Designing a minibinder for the bacterial ATP synthase epsilon chain

The binder covers a stretch of strands and neighbouring loops on the epsilon chain of bacterial ATP synthase, a surface that mixes hydrophobic and charged side chains. It is an 87-residue helical protein that meets this target mainly through its helices 3 and 4. All structures and binding effects described here are computed, and none is measured.

Target sequence: MTTTFELKVLSPNRALPSFKARSAVLPGTLGYMTILPDHAAMIAELEAGEVVVEAQGAPAEHFFISGGYVEVDHNRVSVLADVVEKAKDINLAQAEAALSAAQAVLSSLTPDVDVEEANRVLRSAQARVQVARGSSQVKH

Starting binder sequence: SYDEKEYYESVIERIEKLIELVEDKGKDIEEIRKAIEELIEMFKEEYMDASVAYLEFALRHSKYGSRLVLRILRFLLKFFRRLLRKA

Predicted complex (target, then binder):
């Protein structure tokens, strides 16, 4: 009976150490999804948001990701993202400043602005602030 | 570092060429897979293990169409362009 799965979190220039996870909550494009051991094989696109990993024998880990993909296959889960930050490592003031900057870009659109990219940056900045605010909770 | 900038420029150029190859209506899936495999070998020679994983992910799912492949390649392109600006 399988009680854990292997979880890897990858960015293009580095791989984080793998986890033995009991669960992972991921920000799917259609809503948050929960991966448990023996989950059916799947591939899904992720948007900017929080990844919560419940590892065996350790407190839950909280990460911000800027979007990406997940692949699930035979108790192996790979999360591919370009930005991965532990929630506790995010500077809230800097995250709030980045959010304000992203909002300013959209409030003063010029012909040179790629509106779709500016919206992606805004959504990512919003999610990053939300994740950073959660990191102020007492941890065990 | 000058070496870091040249490396990112080379990576960007190769990804751009691969995107063009994938977008060419006359290319078949097998030609696309071979081009991805060539880029994978380039990254392996330079110990870019995480980028290898991204391309291997694209390769594993390329038979379901070029749409995911293009999304992964454009994602990597943006990532390396961002690194070049910081270098």
């Amino acid at each position: 009976m399988t009680t854990t799965f292997e979880l890897k979190v990858l960015s293009p220039n580095r791989a984080l150490p793998s986890f033995k996870a009991r669960s992972a909550v991921l920000p799917g494009t259609l809503g948050y999804m929960t991966i448990l051991p023996d989950h059916a094989a799947m591939i899904a696109e992720l948007e900017a948001g929080e990844v919560v990993v419940e590892a065996q024998g350790a407190p839950a880990e909280h990460f911000f990701i800027s979007g990406g993909y997940v692949e699930v296959d035979h108790n192996r889960v790979s999360v591919l993202a370009d930005v991965v930050e532990k929630a506790k490592d995010i500077n809230l003031a800097q995250a709030e400043a980045a959010l304000s900057a992203a909002q300013a870009v959209l409030s003063s659109l010029t012909p040179d602005v790629d509106v779709e990219e500016a919206n992606r940056v805004l959504r990512s900045a919003q999610a990053r602030v939300q994740v950073a605010r959660g990191s102020s909770q007492v941890k065990h | 570092s000058y070496d870091e900038k040249e490396y990112y420029e080379s990576v960007i150029e190769r990804i751009e060429k691969l995107i063009e190859l994938v977008e060419d209506k006359g290319k078949d899936i097998e030609e696309i897979r071979k081009a991805i495999e060539e880029l994978i070998e380039m990254f392996k020679e330079e110990y870019m293990d995480a980028s290898v994983a991204y391309l291997e992910f694209a390769l594993r799912h390329s038979k379901y169409g070029s749409r995911l492949v293009l999304r992964i390649l454009r994602f990597l392109l943006k990532f390396f362009r961002r690194l070049l600006r910081k270098a």

Each candidate applies edits to the reference, meaning the best binder so far, and is compared with it. The starting binder is the first reference.

1. Problem: What does A50F/S51D, in helix 3, do to the starting binder? Solution: Predicted affinity falls sharply. A50 originally rests against the target's P12, N13 and R14, while S51 hydrogen-bonds to the P12 backbone. The candidate cannot be placed reliably on the target, so any crowding by phenylalanine or penalty from aspartate's charge is conjecture.

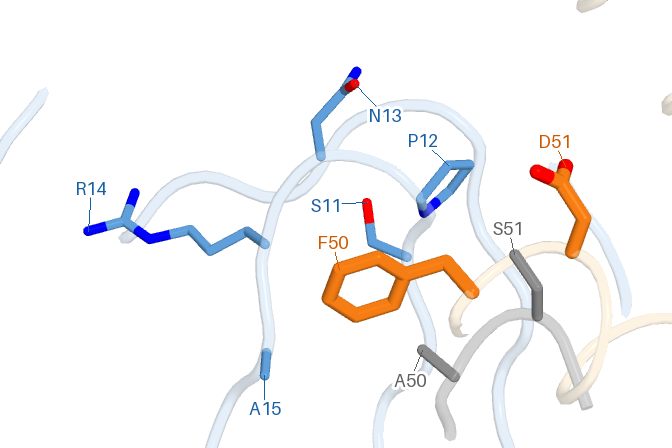
A50F/S51D is shown by target residues S11 to A15, with old side chains gray, new ones orange and the target's residues blue. Each close-up shows one of several predicted models, with close polar atoms joined by dashes; the text counts only contacts that most of the models share.

2. Problem: How does Y54F/K78R, spanning helices 3 and 4, compare? Solution: It is expected to enhance affinity greatly and becomes the reference. F54 gives up tyrosine's hydrogen bonds to the backbone of target L10 and A81, but packs against L10, S11, P12, L80 and A81. R78 adds a salt bridge to target D82 while staying near the like-charged R120. Both the greasier ring and the new charge pair could contribute.

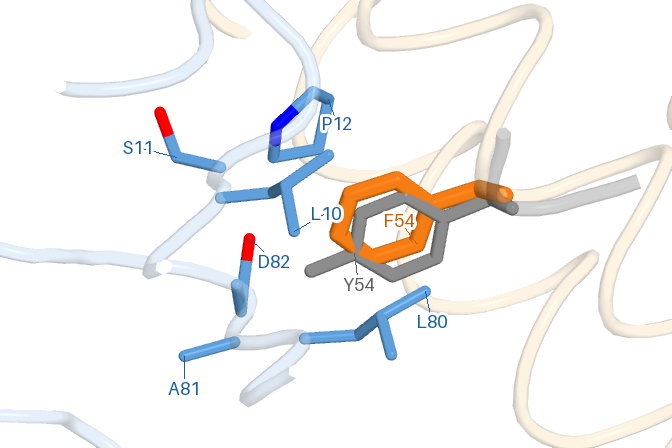
Y54F is shown with target L10, S11, P12, L80, A81 and D82.

3. Problem: What follows from A50L/R60D in helix 3? Solution: Predicted affinity drops steeply. With no dependable binding pose, the explanation is tentative. Leucine may crowd the target's P12 to R14 loop, and aspartate puts a negative charge where R60 pairs with target E71.

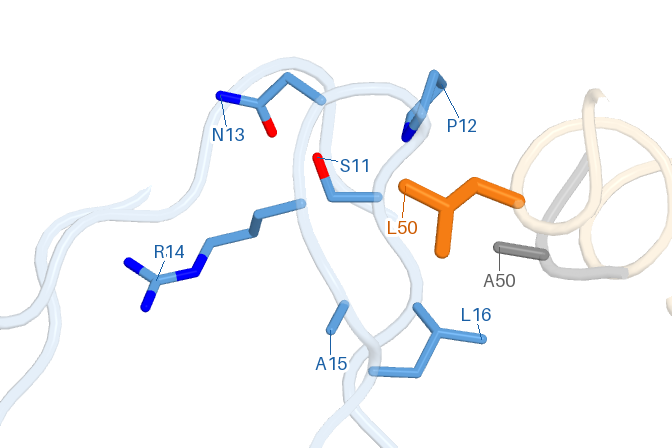
A50L is shown beside target residues S11 to L16.

4. Problem: What happens with F54Y/R71K? Solution: The pair is expected to reduce affinity greatly. Y54 recovers its hydrogen bonds to the target backbone. K71 keeps the salt bridge to target E45 but loses arginine's packing on E45 and Y69, and binder R78 no longer pairs with target D82. Restored hydrogen bonds apparently cannot offset the other changes.

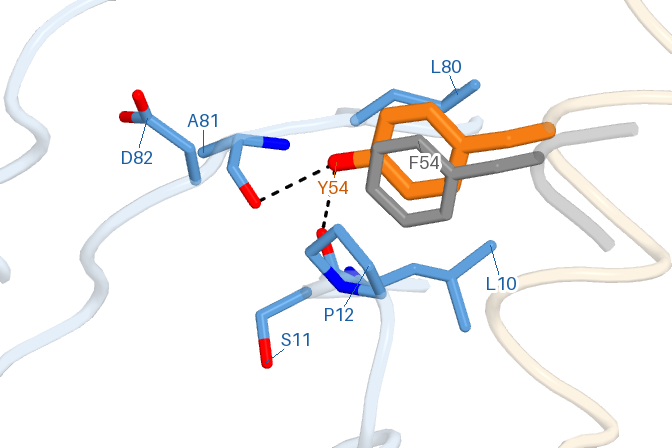
F54Y is shown with target L10, S11, P12, L80, A81 and D82.

5. Problem: How does H61R/F79S, with an edit in each contacting helix, fare? Solution: Predicted affinity is much lower. R61 still touches target I43 but loses histidine's packing and hydrogen bond with E71, despite its complementary charge. S79 retains target P12 and lets go of N13, probably being too small to replace the ring.

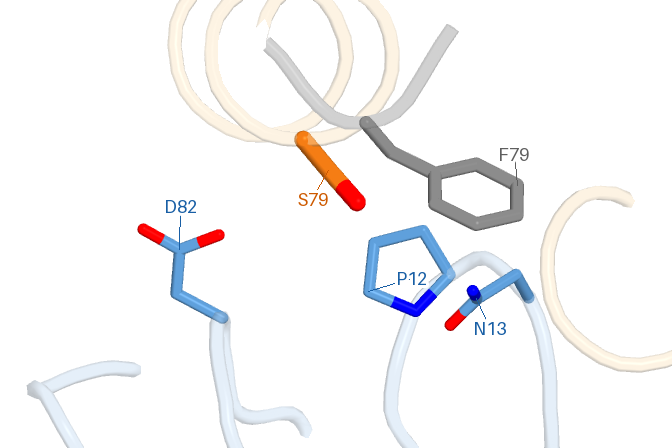
F79S is shown near target P12, N13 and D82.

6. Problem: What is the effect of R60Q/F79S? Solution: Again, predicted affinity falls a long way. Neutral Q60 loses the salt bridge to target E71, binder H61 loses its hydrogen bond to the same glutamate, and S79 again misses target N13. The shared serine is a suspect, though both candidates carrying it also disturb contacts with E71.

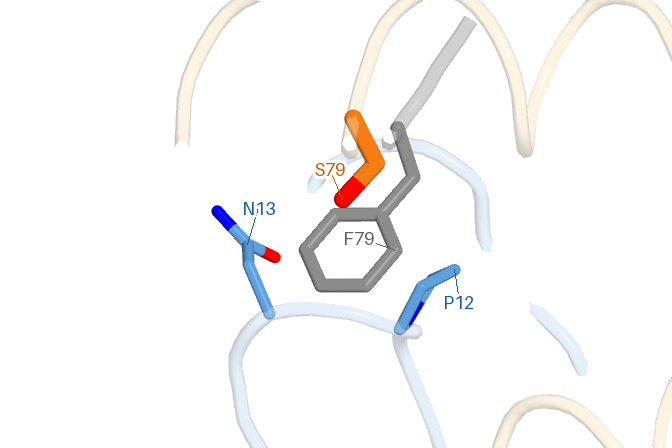
F79S is shown against target P12 and N13.

7. Problem: What does F54H/R78M do? Solution: It is expected to reduce affinity substantially. The smaller, more polar H54 keeps most of phenylalanine's neighbours but loses target A81. Uncharged M78 only grazes target D82. Escaping the like charge of target R120 seems insufficient to repay the lost packing and salt bridge.

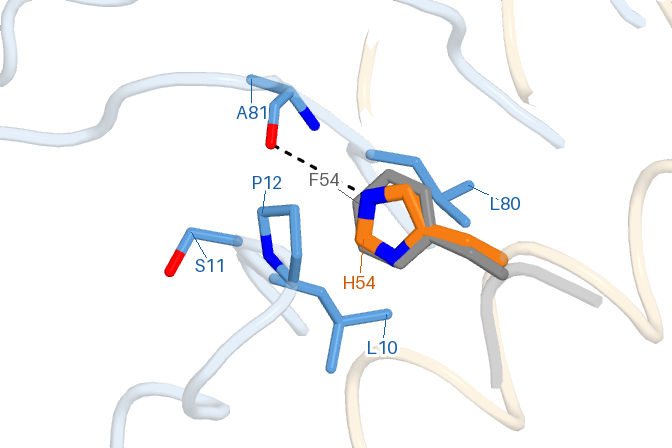
F54H is shown among target L10, S11, P12, L80 and A81.

8. Problem: How does the hydrophobic exchange F57V/L68I compare? Solution: Predicted affinity falls, though less steeply than for the earlier losing candidates. V57 keeps target E71 and L80 but no longer reaches Y69, and residue 68 of the binder moves from target Y69 to I43. Leaving that tyrosine less covered may be the cost.

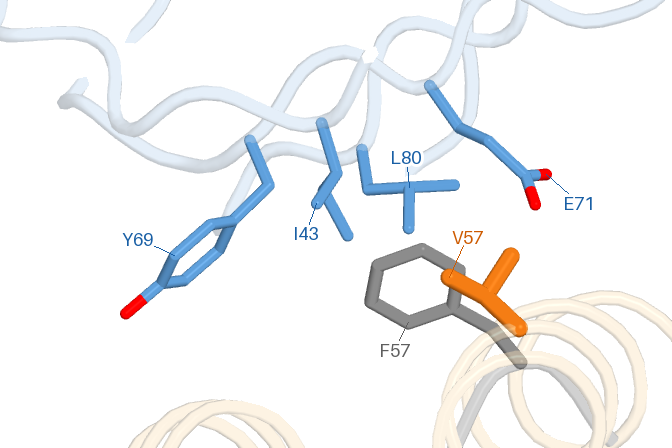
F57V is shown with target I43, Y69, E71 and L80.

9. Problem: What comes of A50L/L76F, which enlarges a side chain in each contacting helix? Solution: Predicted affinity declines sharply. The binder shifts: L50 leaves the target's P12 to R14 loop for L10 and S78, while F76 moves from target P12 to L80. Binder S51 also loses its hydrogen bonds to P12. The added bulk seems not to fit the original placement.

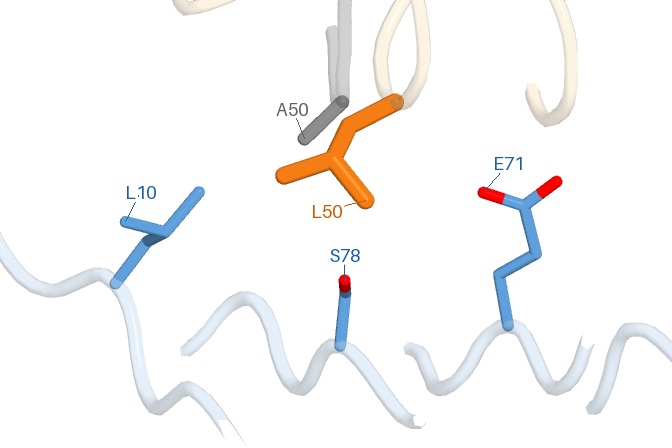
A50L is shown near target L10, E71 and S78, with the old binder laid onto the new pose.

10. Problem: What is the result of F54M/R67D? Solution: These edits are expected to reduce affinity markedly. Flexible M54 loses the ring's contacts with target L10 and A81. In helix 4, R67 forms a salt bridge with target E45 in the reference, whereas D67 has no lasting contact and carries the same charge as that glutamate.

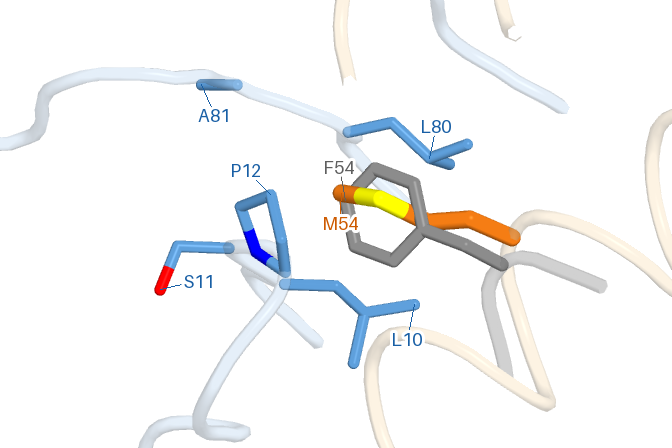
F54M is shown with target L10, S11, P12, L80 and A81.

11. Problem: How does F79Q/R82F, late in helix 4, perform? Solution: Predicted affinity falls heavily. Q79 keeps target P12, loses N13 and hydrogen-bonds to D82. The binder's F82 makes no stable contact, forfeiting arginine's salt bridge to target D82. Neutral hydrogen bonds appear to be a poor trade for a ring and a charge pair.

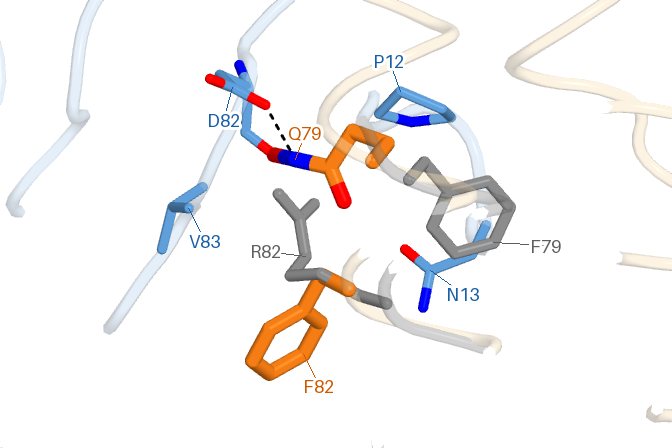
F79Q/R82F is shown beside target P12, N13, D82 and V83.

12. Problem: What about R67K/F79L, which preserves charge and hydrophobic character? Solution: Predicted affinity is far below the reference. K67 does not sustain the salt bridge to target E45, and L79 exchanges target N13 for D82. Binder F54 also loses target L10. Reach and shape may matter here as well as chemical class.

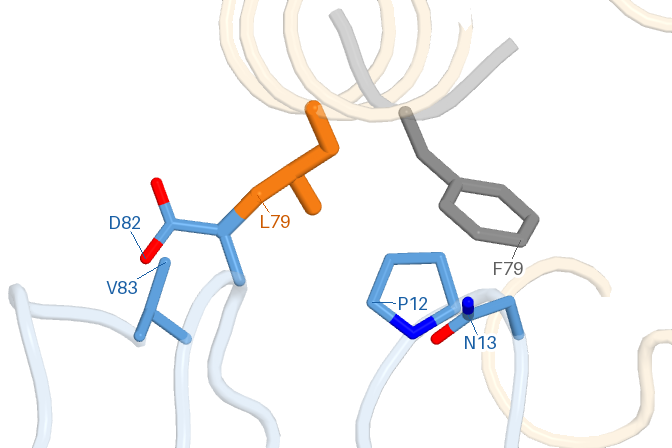
F79L is shown near target P12, N13, D82 and V83.

13. Problem: What does F57S/F79H do to binding? Solution: It is expected to reduce affinity severely. S57 hydrogen-bonds to target Y69 but abandons phenylalanine's packing on Y69, E71 and L80. H79 holds target P12 without N13. Both edits replace a hydrophobic ring with something smaller and polar, which probably leaves the surface less well covered.

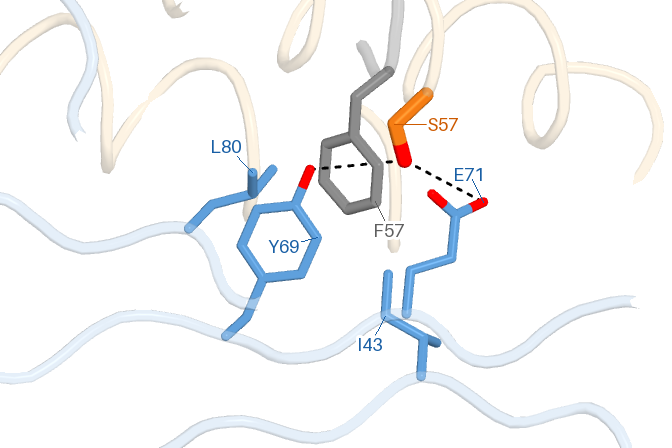
F57S is shown with target I43, Y69, E71 and L80.

14. Problem: How does F75D/R82S in helix 4 fare? Solution: A large fall in affinity is predicted. F75 lies against target G68 and D82, whereas D75 hydrogen-bonds to target Y69 and brings negative charge close to D82. The binder's S82 also loses the salt bridge to that aspartate, so repulsion plausibly replaces attraction.

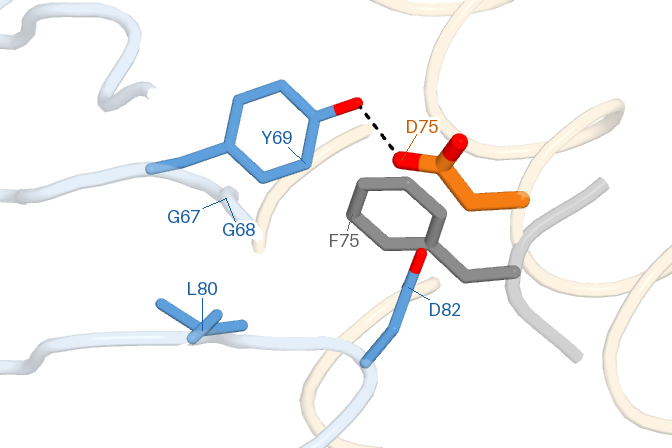
F75D is shown among target G67, G68, Y69, L80 and D82.

15. Problem: What happens with the aromatic edits F57Y/H61F? Solution: Predicted affinity drops considerably. Y57 leaves target Y69 and E71 for L10 and S78, keeping L80. F61 gains packing on target L80 but cannot provide histidine's hydrogen bond to E71. The rearrangement may cost more than the new packing returns.

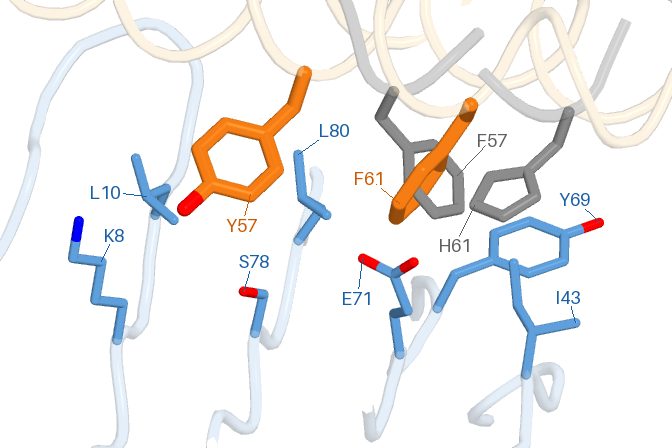
F57Y/H61F is shown with target K8, L10, I43, Y69, E71, S78 and L80.

16. Problem: What is the effect of Y7F/A50N, in helices 1 and 3? Solution: Predicted affinity rises, and this candidate becomes the reference. N50 keeps packing on target P12 and hydrogen-bonds to the backbone of S11 and R14, although binder S51 loses its bonds to P12. An amide may suit this exposed backbone better than the hydrophobic replacements do. Residue 7 has no persistent target contact before or after, but an indirect contribution remains possible.

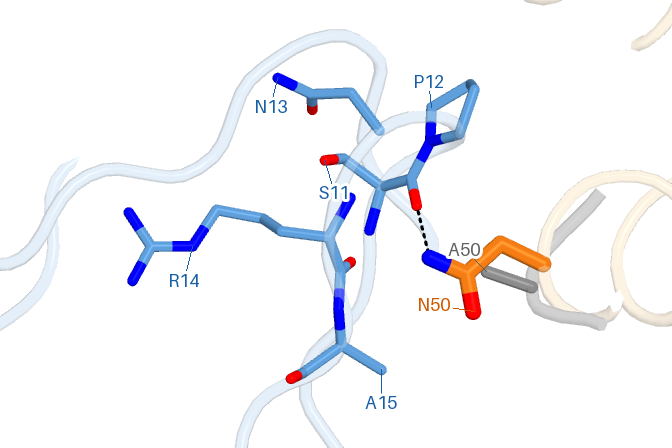
A50N is shown alongside target residues S11 to A15.

17. Problem: How does Y64K/F75I, spanning helices 3 and 4, compare? Solution: It is expected to enhance affinity and becomes the reference. K64, like the tyrosine, only brushes target I43. I75 stays against target D82 and exchanges G68 and A81 for P12. A branched hydrophobic side chain may fit well there, but the contacts do not clearly explain the gain or assign it to either edit.

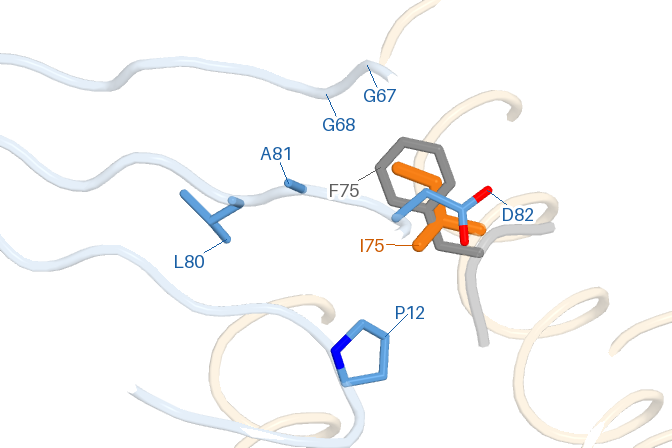
F75I is shown with target P12, G67, G68, L80, A81 and D82.

Candidate 17 is the best overall, carrying Y7F/A50N/Y54F/Y64K/F75I/K78R. Its interface is modelled with confidence, and its predicted affinity is far above that of the starting binder.

Final binder sequence: SYDEKEFYESVIERIEKLIELVEDKGKDIEEIRKAIEELIEMFKEEYMDNSVAFLEFALRHSKKGSRLVLRILRILLRFFRRLLRKA

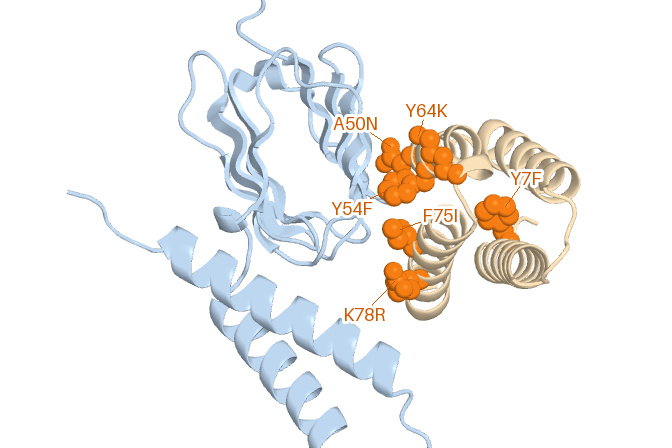
The whole final complex is shown with the target pale blue, the binder pale orange and side chains that differ from the start as orange spheres.

Because the edits come in pairs, preferences at single positions are inferences. The predictions favor a hydrophobic centre: binder F54 over target L10, P12, L80 and A81, F57 and L68 against target Y69, and I75, L76 and F79 around target P12. Phenylalanine appears best among the residues tried at 54, 57 and 79, while isoleucine serves at 75. At binder position 50 they favor asparagine, which in the final model hydrogen-bonds to the backbone of target S11 and P12.

Around this centre, the predictions favor arginines facing the target's acidic residues: R60 with E71, R67 and R71 with E45, and R78 and R82 with D82. Binder H61 adds a hydrogen bond to target E71. They disfavor large hydrophobic side chains at binder position 50, aspartate near those acidic residues, lysine or neutral residues in place of the arginines, and giving up central packing for polar contacts.